# Designing a nanobody against a Flavobacteriaceae RidA family protein

Target, a RidA family protein from Flavobacteriaceae: MKKLIYLLAISASLAMQSCKNNSESSTNNSDSTANAVNNKKKQIMEKRIINPWDYQDNFGYVQAVEIKNPQGTLYCAGQAALNAEGQPSSADMPGQLTQSLENLEIVIAKSGYNCKDIVRLNFYTTSVPELLACWKIFTDWAARHDVKQASTMLEVKGLFIESLKVEIEATVVK

Starting nanobody (numbered sequentially, not by an antibody scheme): QVQLVESGGGLVQAGGSLRLSCAASGSLSNIILMGWYRQAPGKQRELVAAILFNGSLYYADSVKGRFTLSRDNAKNTVYLQMNSLKPEDTAVYYCNVKLKDEYWGQGTQVTVSS

In silico complex, binder last:
């Protein structure tokens, strides 16, 4: 209970910000037709990356992704190194990370979303050292798909099936 | 941007000891991982021991209790003390640093005779 609250509290530390955002509007259009078109344009999704620091760059994540006016949100189940029949891989961490990312691509594509629209990736692993030793597999994958996401990485006692080493949970917003 | 210089390899009888060193120079901010890999003939390169960004130490099961990784922060140098060496430890040992990119040393041969 307290460990889960502590981990969530780390993720929620952004709640202590009391900064006022200036929502300055520069819409001075008096044309009623232009105003209707401008109102529809203001409902278009906006995505903003926020990085107060740069230390996260080598790890391949961003500090926050802000979404305004989303058209859809996809919550993916955690993806691990399971084949199409649900059988777990016996591969090492690099092999399991690769297969987990491939499975995630399949789920996202099947849902009519694109990997570039990923806003959050959570990583659950039985070994952070092994995962970080092959982390370039992920950062290369993220670069190929133009993914810029908030992330959390946790070392866990075990995954759903004992032989699994990494599981990836995505949130996708378009 | 990062250069790694390894030393300390050689030939040793089973049960013996060697100490590898890896001196790192260049831009070393925000290290993800620094440590040692090894590659035996016909095998894939495997992680042996590492120090993580938070100072935690990792050891492969095959070397746990026999190998000790330490570092000298002032010299940006890591050391791998290898005790109770076995013929199975015979490999080329590579120093590795992971940042945004990966950097590798040239490798140093360790040969453990039976």
């Amino acid at each position: 209970m307290k460990k889960l609250i502590y981990l969530l509290a780390i993720s929620a530390s952004l709640a202590m910000q009391s900064c006022k955002n200036n929502s300055e509007s520069s819409t001075n259009n008096s044309d009623s037709t232009a105003n209707a078109v401008n109102n529809k344009k203001k409902q278009i999704m906006e995505k903003r990356i926020i990085n107060p620091w740069d230390y996260q760059d080598n790890f391949g994540y961003v500090q926050a992704v802000e979404i305004k006016n989303p058209q859809g949100t996809l919550y993916c189940a955690g993806q691990a190194a399971l084949n199409a029949e649900g059988q777990p891989s016996s591969a090492d961490m690099p092999g399991q990370l690769t297969q987990s990312l491939e499975n995630l691509e399949i789920v996202i594509a099947k849902s009519g979303y694109n990997c570039k629209d990923i806003v959050r990736l959570n990583f659950y692993t039985t070994s952070v050292p092994e995962l970080l030793a092959c982390w370039k597999i992920f950062t290369d994958w993220a670069a190929r798909h133009d993914v810029k996401q908030a992330s959390t990485m946790l070392e866990v006692k075990g995954l759903f099936i004992e032989s699994l080493k990494v599981e990836i949970e995505a949130t996708v917003v378009k | 941007q990062v250069q790694l210089v390894e030393s300390g390899g050689g030939l040793v009888q089973a049960g013996g000891s060697l100490r590898l060193s890896c001196a790192a120079s260049g831009s070393l901010s925000n290290i993800i991982l620094m440590g040692w890999y090894r590659q035996a003939p016909g095998k894939q390169r495997e992680l042996v021991a590492a120090i993580l960004f938070n100072g935690s130490l990792y050891y492969a099961d095959s070397v746990k209790g026999r190998f000790t990784l330490s570092r000298d922060n002032a010299k940006n140098t890591v050391y791998l003390q290898m005790n109770s060496l076995k013929p199975e430890d015979t490999a080329v040992y590579y120093c590795n640093v992971k940042l945004k990119d990966e950097y590798w040393g040239q490798g140093t041969q360790v040969t453990v005779s039976s």

All structures and binding outcomes here are computational estimates, and none has been measured.

## Trial 1: L52M

Bearing the L52M substitution, the binder is predicted to bind the target less strongly. Leu52 in CDR2 rests against the target's Pro129, and methionine keeps that contact, so no lost partner explains the drop. A compact, branched leucine may simply fit the proline ring better than a long, flexible chain. Leu52 stays.

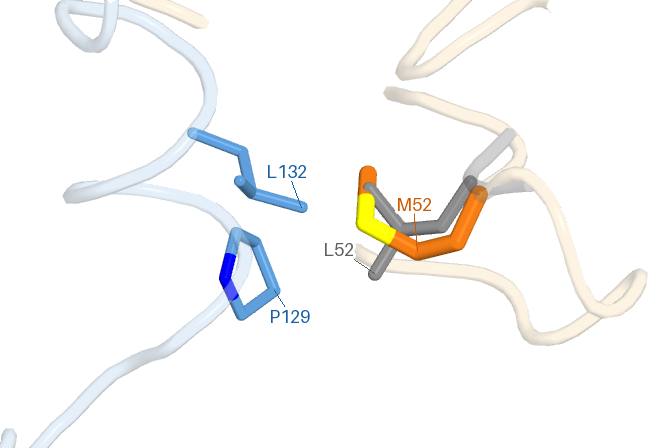
L52M near the target's Pro129 and Leu132, with the old side chain in gray, the new one in orange and target residues in blue. Dashes in these pictures mark polar contacts in a single prediction; the text counts only contacts that most of the models share.

## Trial 2: M34E/K98L

Next is the M34E/K98L variant, whose predicted binding is stronger than that of the working design. Position 34 in CDR1 has no consistent contact with the target as either residue. In CDR3, Lys98 lies against the target's Ala133 and hydrogen bonds to its backbone, whereas Leu98 gives up both interactions and brushes the target's Leu132 and Trp135.

An uncharged side chain may suit this hydrophobic stretch of helix better, but neither substitution is tried alone, so the credit is unassigned. Both enter the working design.

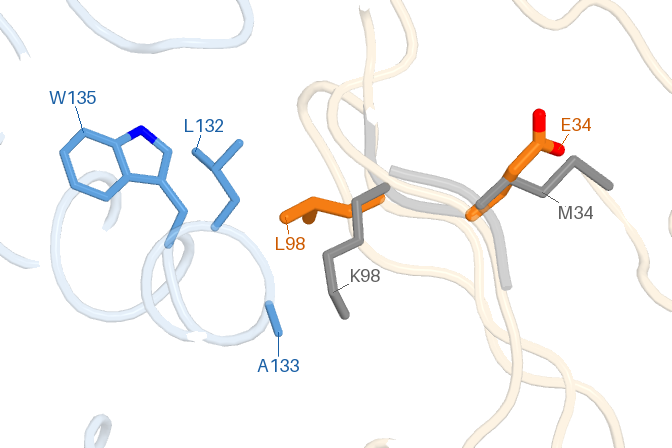
K98L and M34E, shown with the target's Leu132, Ala133 and Trp135.

## Trial 3: N30M/L99S

The N30M/L99S variant is expected to lose a great deal of affinity. Met30 in CDR1 keeps the backbone hydrogen bond that Asn30 makes with the target's Asn58, and adds contact with the target's Tyr55, Asn58 and Phe59. Position 99 in CDR3 only grazes that same Asn58, before and after.

Elsewhere, the binder's framework Tyr37 loses its hydrogen bond to the backbone of the target's Ala133. One reading is that extra contact in one place comes at the cost of good seating in another. Neither substitution is kept.

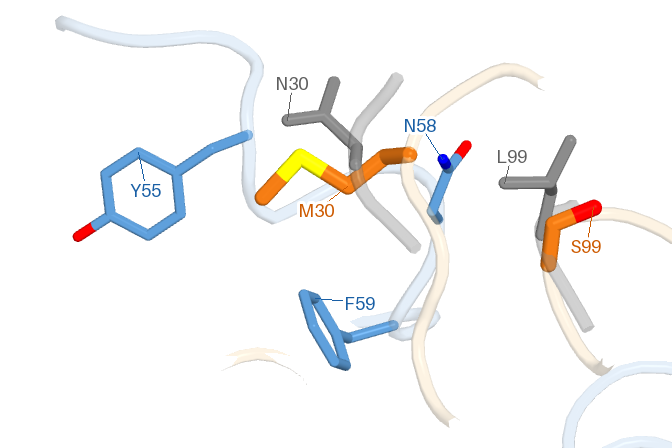
N30M and L99S, shown with the target's Tyr55, Asn58 and Phe59.

## Trial 4: S29W/Y58L

For S29W/Y58L, the computed verdict is a loss. Ser29 in CDR1 lightly touches the target's Asn58, and Trp29 makes a backbone hydrogen bond with it. In CDR2, Leu58 contacts the target's Pro129 as Tyr58 does, but without the aromatic ring or hydroxyl.

The target's Leu132 also changes partners, losing the binder's Leu33 and gaining its Leu52. That rearrangement may outweigh the new hydrogen bond, though either substitution could be responsible. The working design is unchanged.

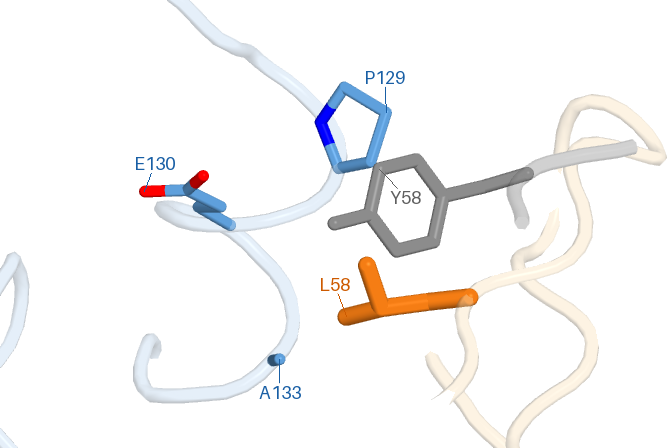
Y58L, shown with the target's Pro129, Glu130 and Ala133.

## Trial 5: I31V/E102D

When I31V/E102D is evaluated, the predicted effect on binding is unfavorable. Each substitution shortens a side chain by one carbon. Val31 in CDR1 loses Ile31's faint contact with the target's Phe59, while Asp102 in CDR3 still meets the target's Lys136, as Glu102 does.

Two contacts disappear elsewhere: binder Ile32 with target Asn58, and binder Leu33 with target Leu132. This suggests that even conservative changes can loosen the fit of CDR1. Both are discarded.

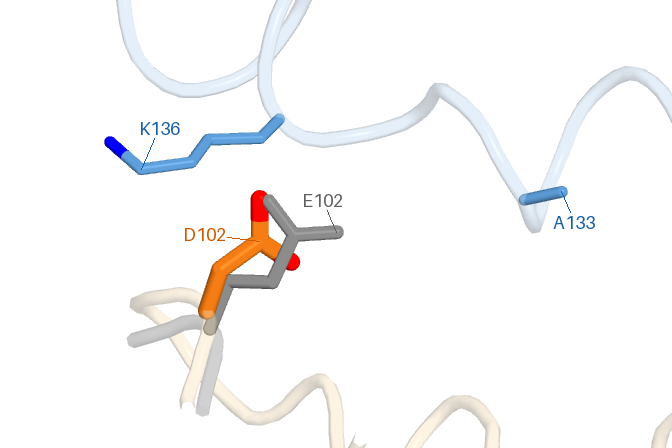
E102D, shown with the target's Ala133 and Lys136.

## Trial 6: F53L/Y58R

With F53L/Y58R, the binder is predicted to bind far less strongly. In the working design, Phe53 in CDR2 lies against the target's Phe59 and Leu132, and the binder's Tyr58 covers the target's Pro129. The variant cannot be placed reliably on the target, so its contacts are unknown. Removing both aromatic rings plausibly takes away too much hydrophobic surface, and both are retained.

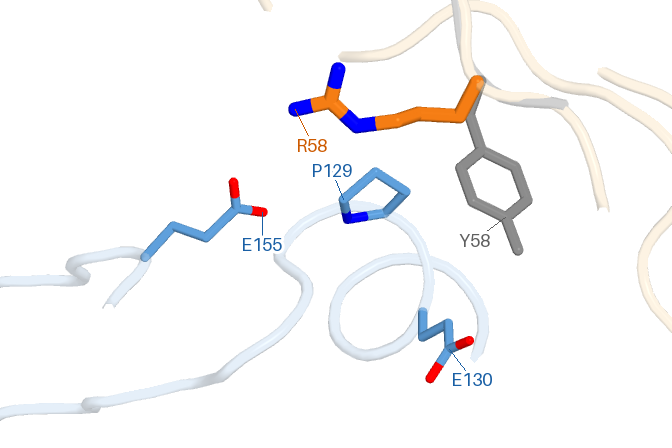
Y58R, with the variant laid onto the earlier design's pose, near the target's Pro129, Glu130 and Glu155.

## Trial 7: L99Q/K100R

In the L99Q/K100R variant, modelled binding is on par with that of the working design. Both CDR3 positions skim the target's Asn58 before and after, and Arg100 also just reaches the target's Asp57. Opposite charges can attract, but such a glancing encounter at the edge of the interface seems to add little. The pair is not adopted.

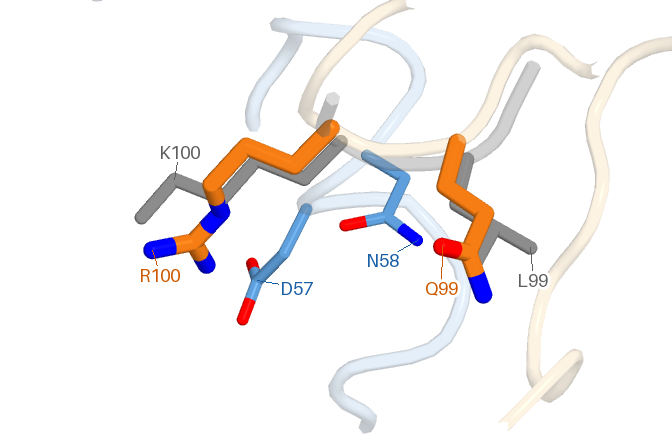
K100R and L99Q, shown with the target's Asp57 and Asn58.

## Trial 8: F53L/E102P

The F53L/E102P variant is expected to lose much of its affinity. Again there is no trustworthy model of the complex. Leucine removes the ring that meets the target's Phe59 and Leu132, while proline replaces the acidic side chain beside the target's Lys136 and constrains the CDR3 backbone. F53L is shared with trial 6, which casts suspicion on it, but proline could be disruptive too. Neither is kept.

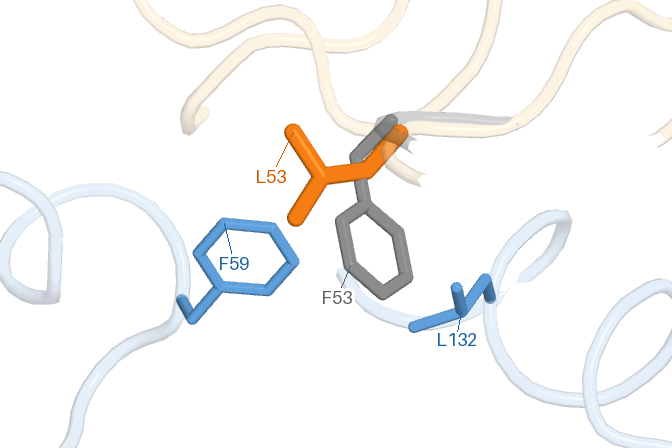
F53L, with the variant laid onto the earlier design's pose, near the target's Phe59 and Leu132.

## Trial 9: L99S/K100L

For L99S/K100L, the predicted verdict is neutral. Ser99 has no lasting contact, while Leu100 sits more firmly against the target's Asn58 than Lys100 does. The binder's Asn30 also gains contact with that residue.

These additions bring no evident benefit, so the working design stands. Since L99S is tolerated here, N30M becomes the likelier cause of the loss in trial 3, although it is never tested alone.

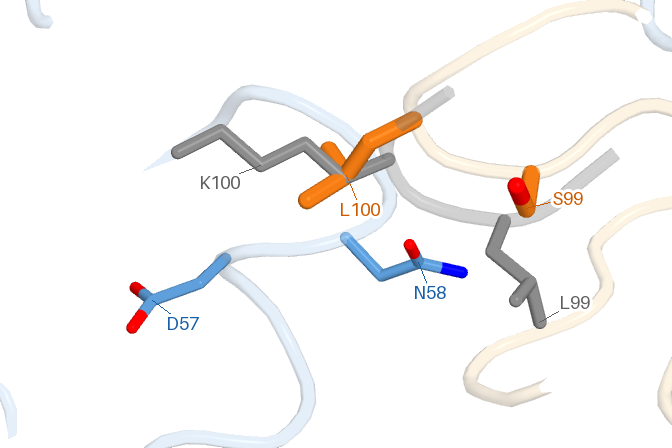
K100L and L99S, shown with the target's Asp57 and Asn58.

## Trial 10: N54D/L99M

On evaluating N54D/L99M, the computed call is favorable. Position 54 in CDR2 makes no regular contact as asparagine or aspartate, and Met99 grazes the target's Asn58 just as Leu99 does. The contacts do not explain the gain, and it cannot be assigned to either substitution. Both join the working design.

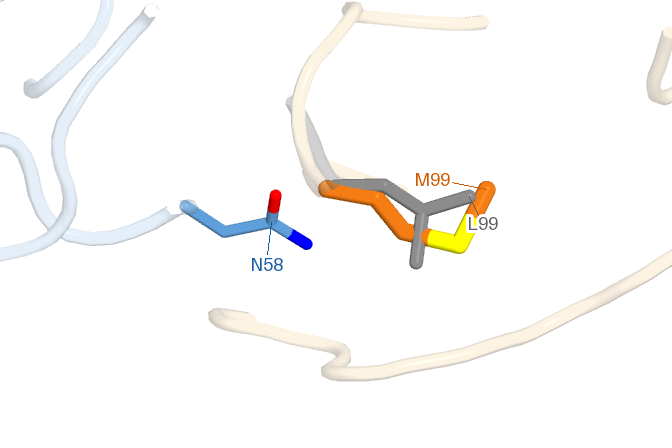
L99M near the target's Asn58, with the old binder laid onto the new pose.

## Trial 11: L33T/F53L

Carrying L33T/F53L, the binder is predicted to bind much more weakly. Leu33 in CDR1 normally sits against the target's Leu132 and Ala133, and the binder's Phe53 shares that Leu132. The variant has no dependable binding position, perhaps because both side chains covering this patch shrink at once. Every variant with F53L fares this way, though always with a second substitution. Both are dropped.

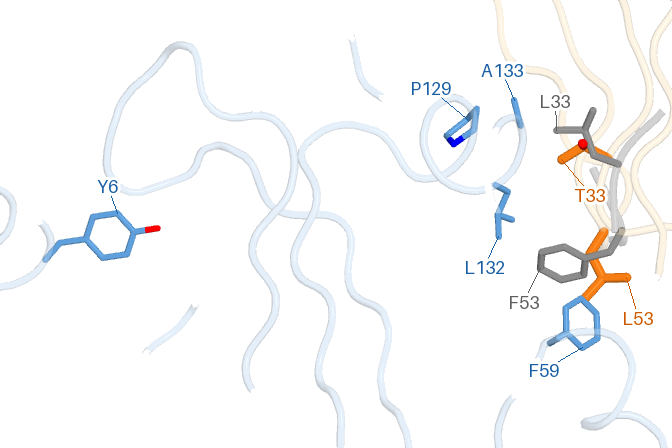
L33T and F53L, shown with the target's Tyr6, Phe59, Pro129, Leu132 and Ala133.

## Trial 12: I31E/L33N

Turning to I31E/L33N, predicted binding is far weaker than that of the working design. Glu31 trades a light touch on the target's Phe59 for one on its Asn58. Asn33 hydrogen bonds to the backbone of the target's Leu132, but gives up leucine's nonpolar contacts with that residue and Ala133.

The binder's Leu98 gains contact with the target's Trp135, while the binder's Tyr58 loses a hydrogen bond to the target's Glu130. Polar groups probably compensate poorly for lost hydrophobic contact here. Neither substitution is carried forward.

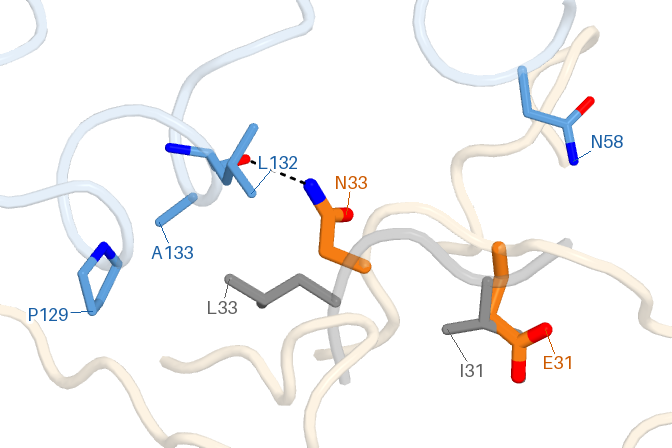
L33N and I31E, shown with the target's Asn58, Pro129, Leu132 and Ala133.

## Trial 13: L33M

The L33M variant is expected to suffer a large drop in affinity. Methionine touches the same target residues as leucine, Leu132 and Ala133, so the contacts alone do not account for it. As a single substitution, it suggests that being hydrophobic is not enough at position 33, and that an unbranched, flexible chain fits poorly. It is not kept.

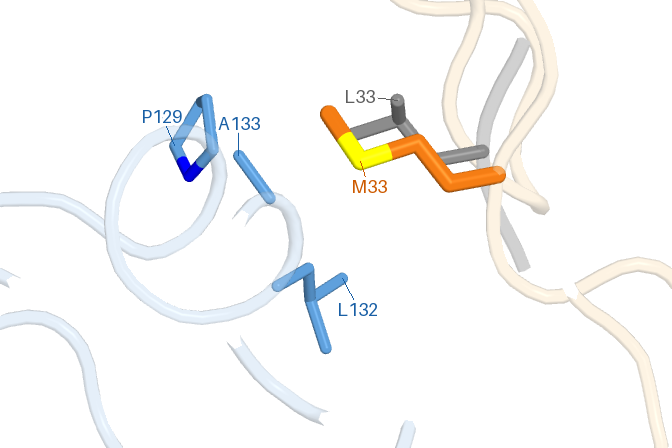
L33M, shown with the target's Pro129, Leu132 and Ala133.

## Trial 14: S29G/S56D

For S29G/S56D, the modelled result is a loss. In the current working design, Ser29 makes a backbone hydrogen bond with the target's Asn58, and Gly29 does not hold it. Position 56 in CDR2 stays off the interface either way. Glycine may make CDR1 too mobile, though an effect of the added charge cannot be excluded. Both serines stay.

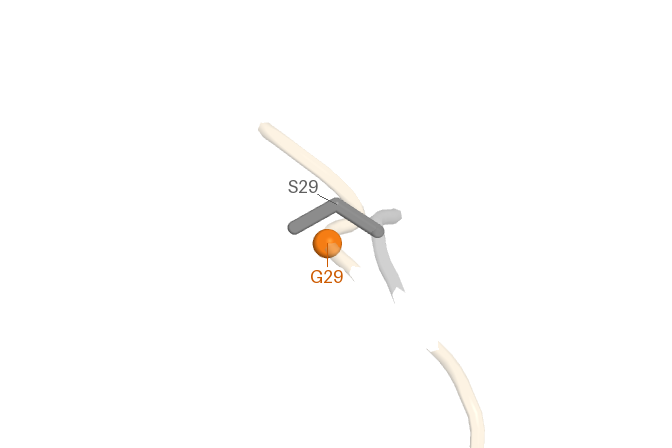
S29G, with no target residue close enough to be drawn.

## Trial 15: L33I

L33I is evaluated alone, and its predicted effect is favorable. Isoleucine keeps leucine's contacts with the target's Leu132 and Ala133 and also reaches its Pro129. The binder's Leu98 settles against the target's Trp135 as well.

Leucine and isoleucine are isomers, so the gain points to shape. Branching closer to the backbone seems to fit this helix face better, at least in a fully nonpolar side chain. L33I is kept.

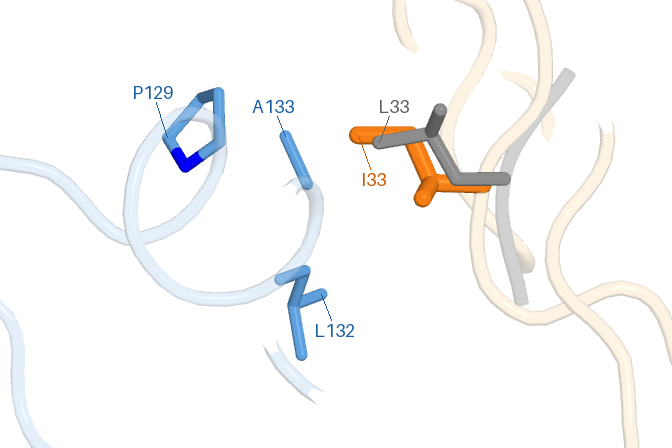
L33I, shown with the target's Pro129, Leu132 and Ala133.

## What this target wants from a binder

The best design overall combines L33I/M34E/N54D/K98L/L99M. It has a confidently modelled interface and is predicted to bind far better than the starting nanobody.

Final sequence: QVQLVESGGGLVQAGGSLRLSCAASGSLSNIIIEGWYRQAPGKQRELVAAILFDGSLYYADSVKGRFTLSRDNAKNTVYLQMNSLKPEDTAVYYCNVLMKDEYWGQGTQVTVSS

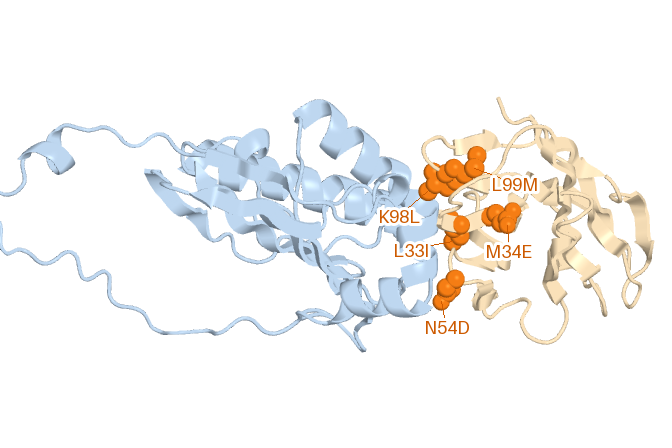
The whole final complex, with the target in pale blue, the binder in pale orange and side chains that differ from the start as orange spheres.

The predictions favor closely fitted hydrophobic side chains against the target's helical surface around Phe59, Pro129, Leu132 and Ala133. On the binder, that means isoleucine at 33, leucine at 52 and probably an aromatic ring at 53. The binder's Ile32 and Leu47 also contribute contacts, but are never varied. Leucine at binder position 98 meets the target's Trp135 and Lys136, though its benefit is not separated from that of M34E.

Polar groups border this core. Binder Asn30 makes a backbone hydrogen bond with target Asn58, and binder Tyr37 bonds to the backbone of target Ala133. Binder Tyr58 both covers target Pro129 and bonds to Glu130, while binder Glu102 lies against target Lys136. Binder positions 99 and 100 appear more tolerant.

The predictions disfavor methionine at binder positions 33 and 52. Less certainly, since these changes come in pairs, they also disfavor polar residues at 33, methionine at 30, and replacing Ser29, Ile31, Phe53, Tyr58 or Glu102. An added contact or hydrogen bond does not reliably improve predicted binding, and the fit of the hydrophobic core appears to matter more.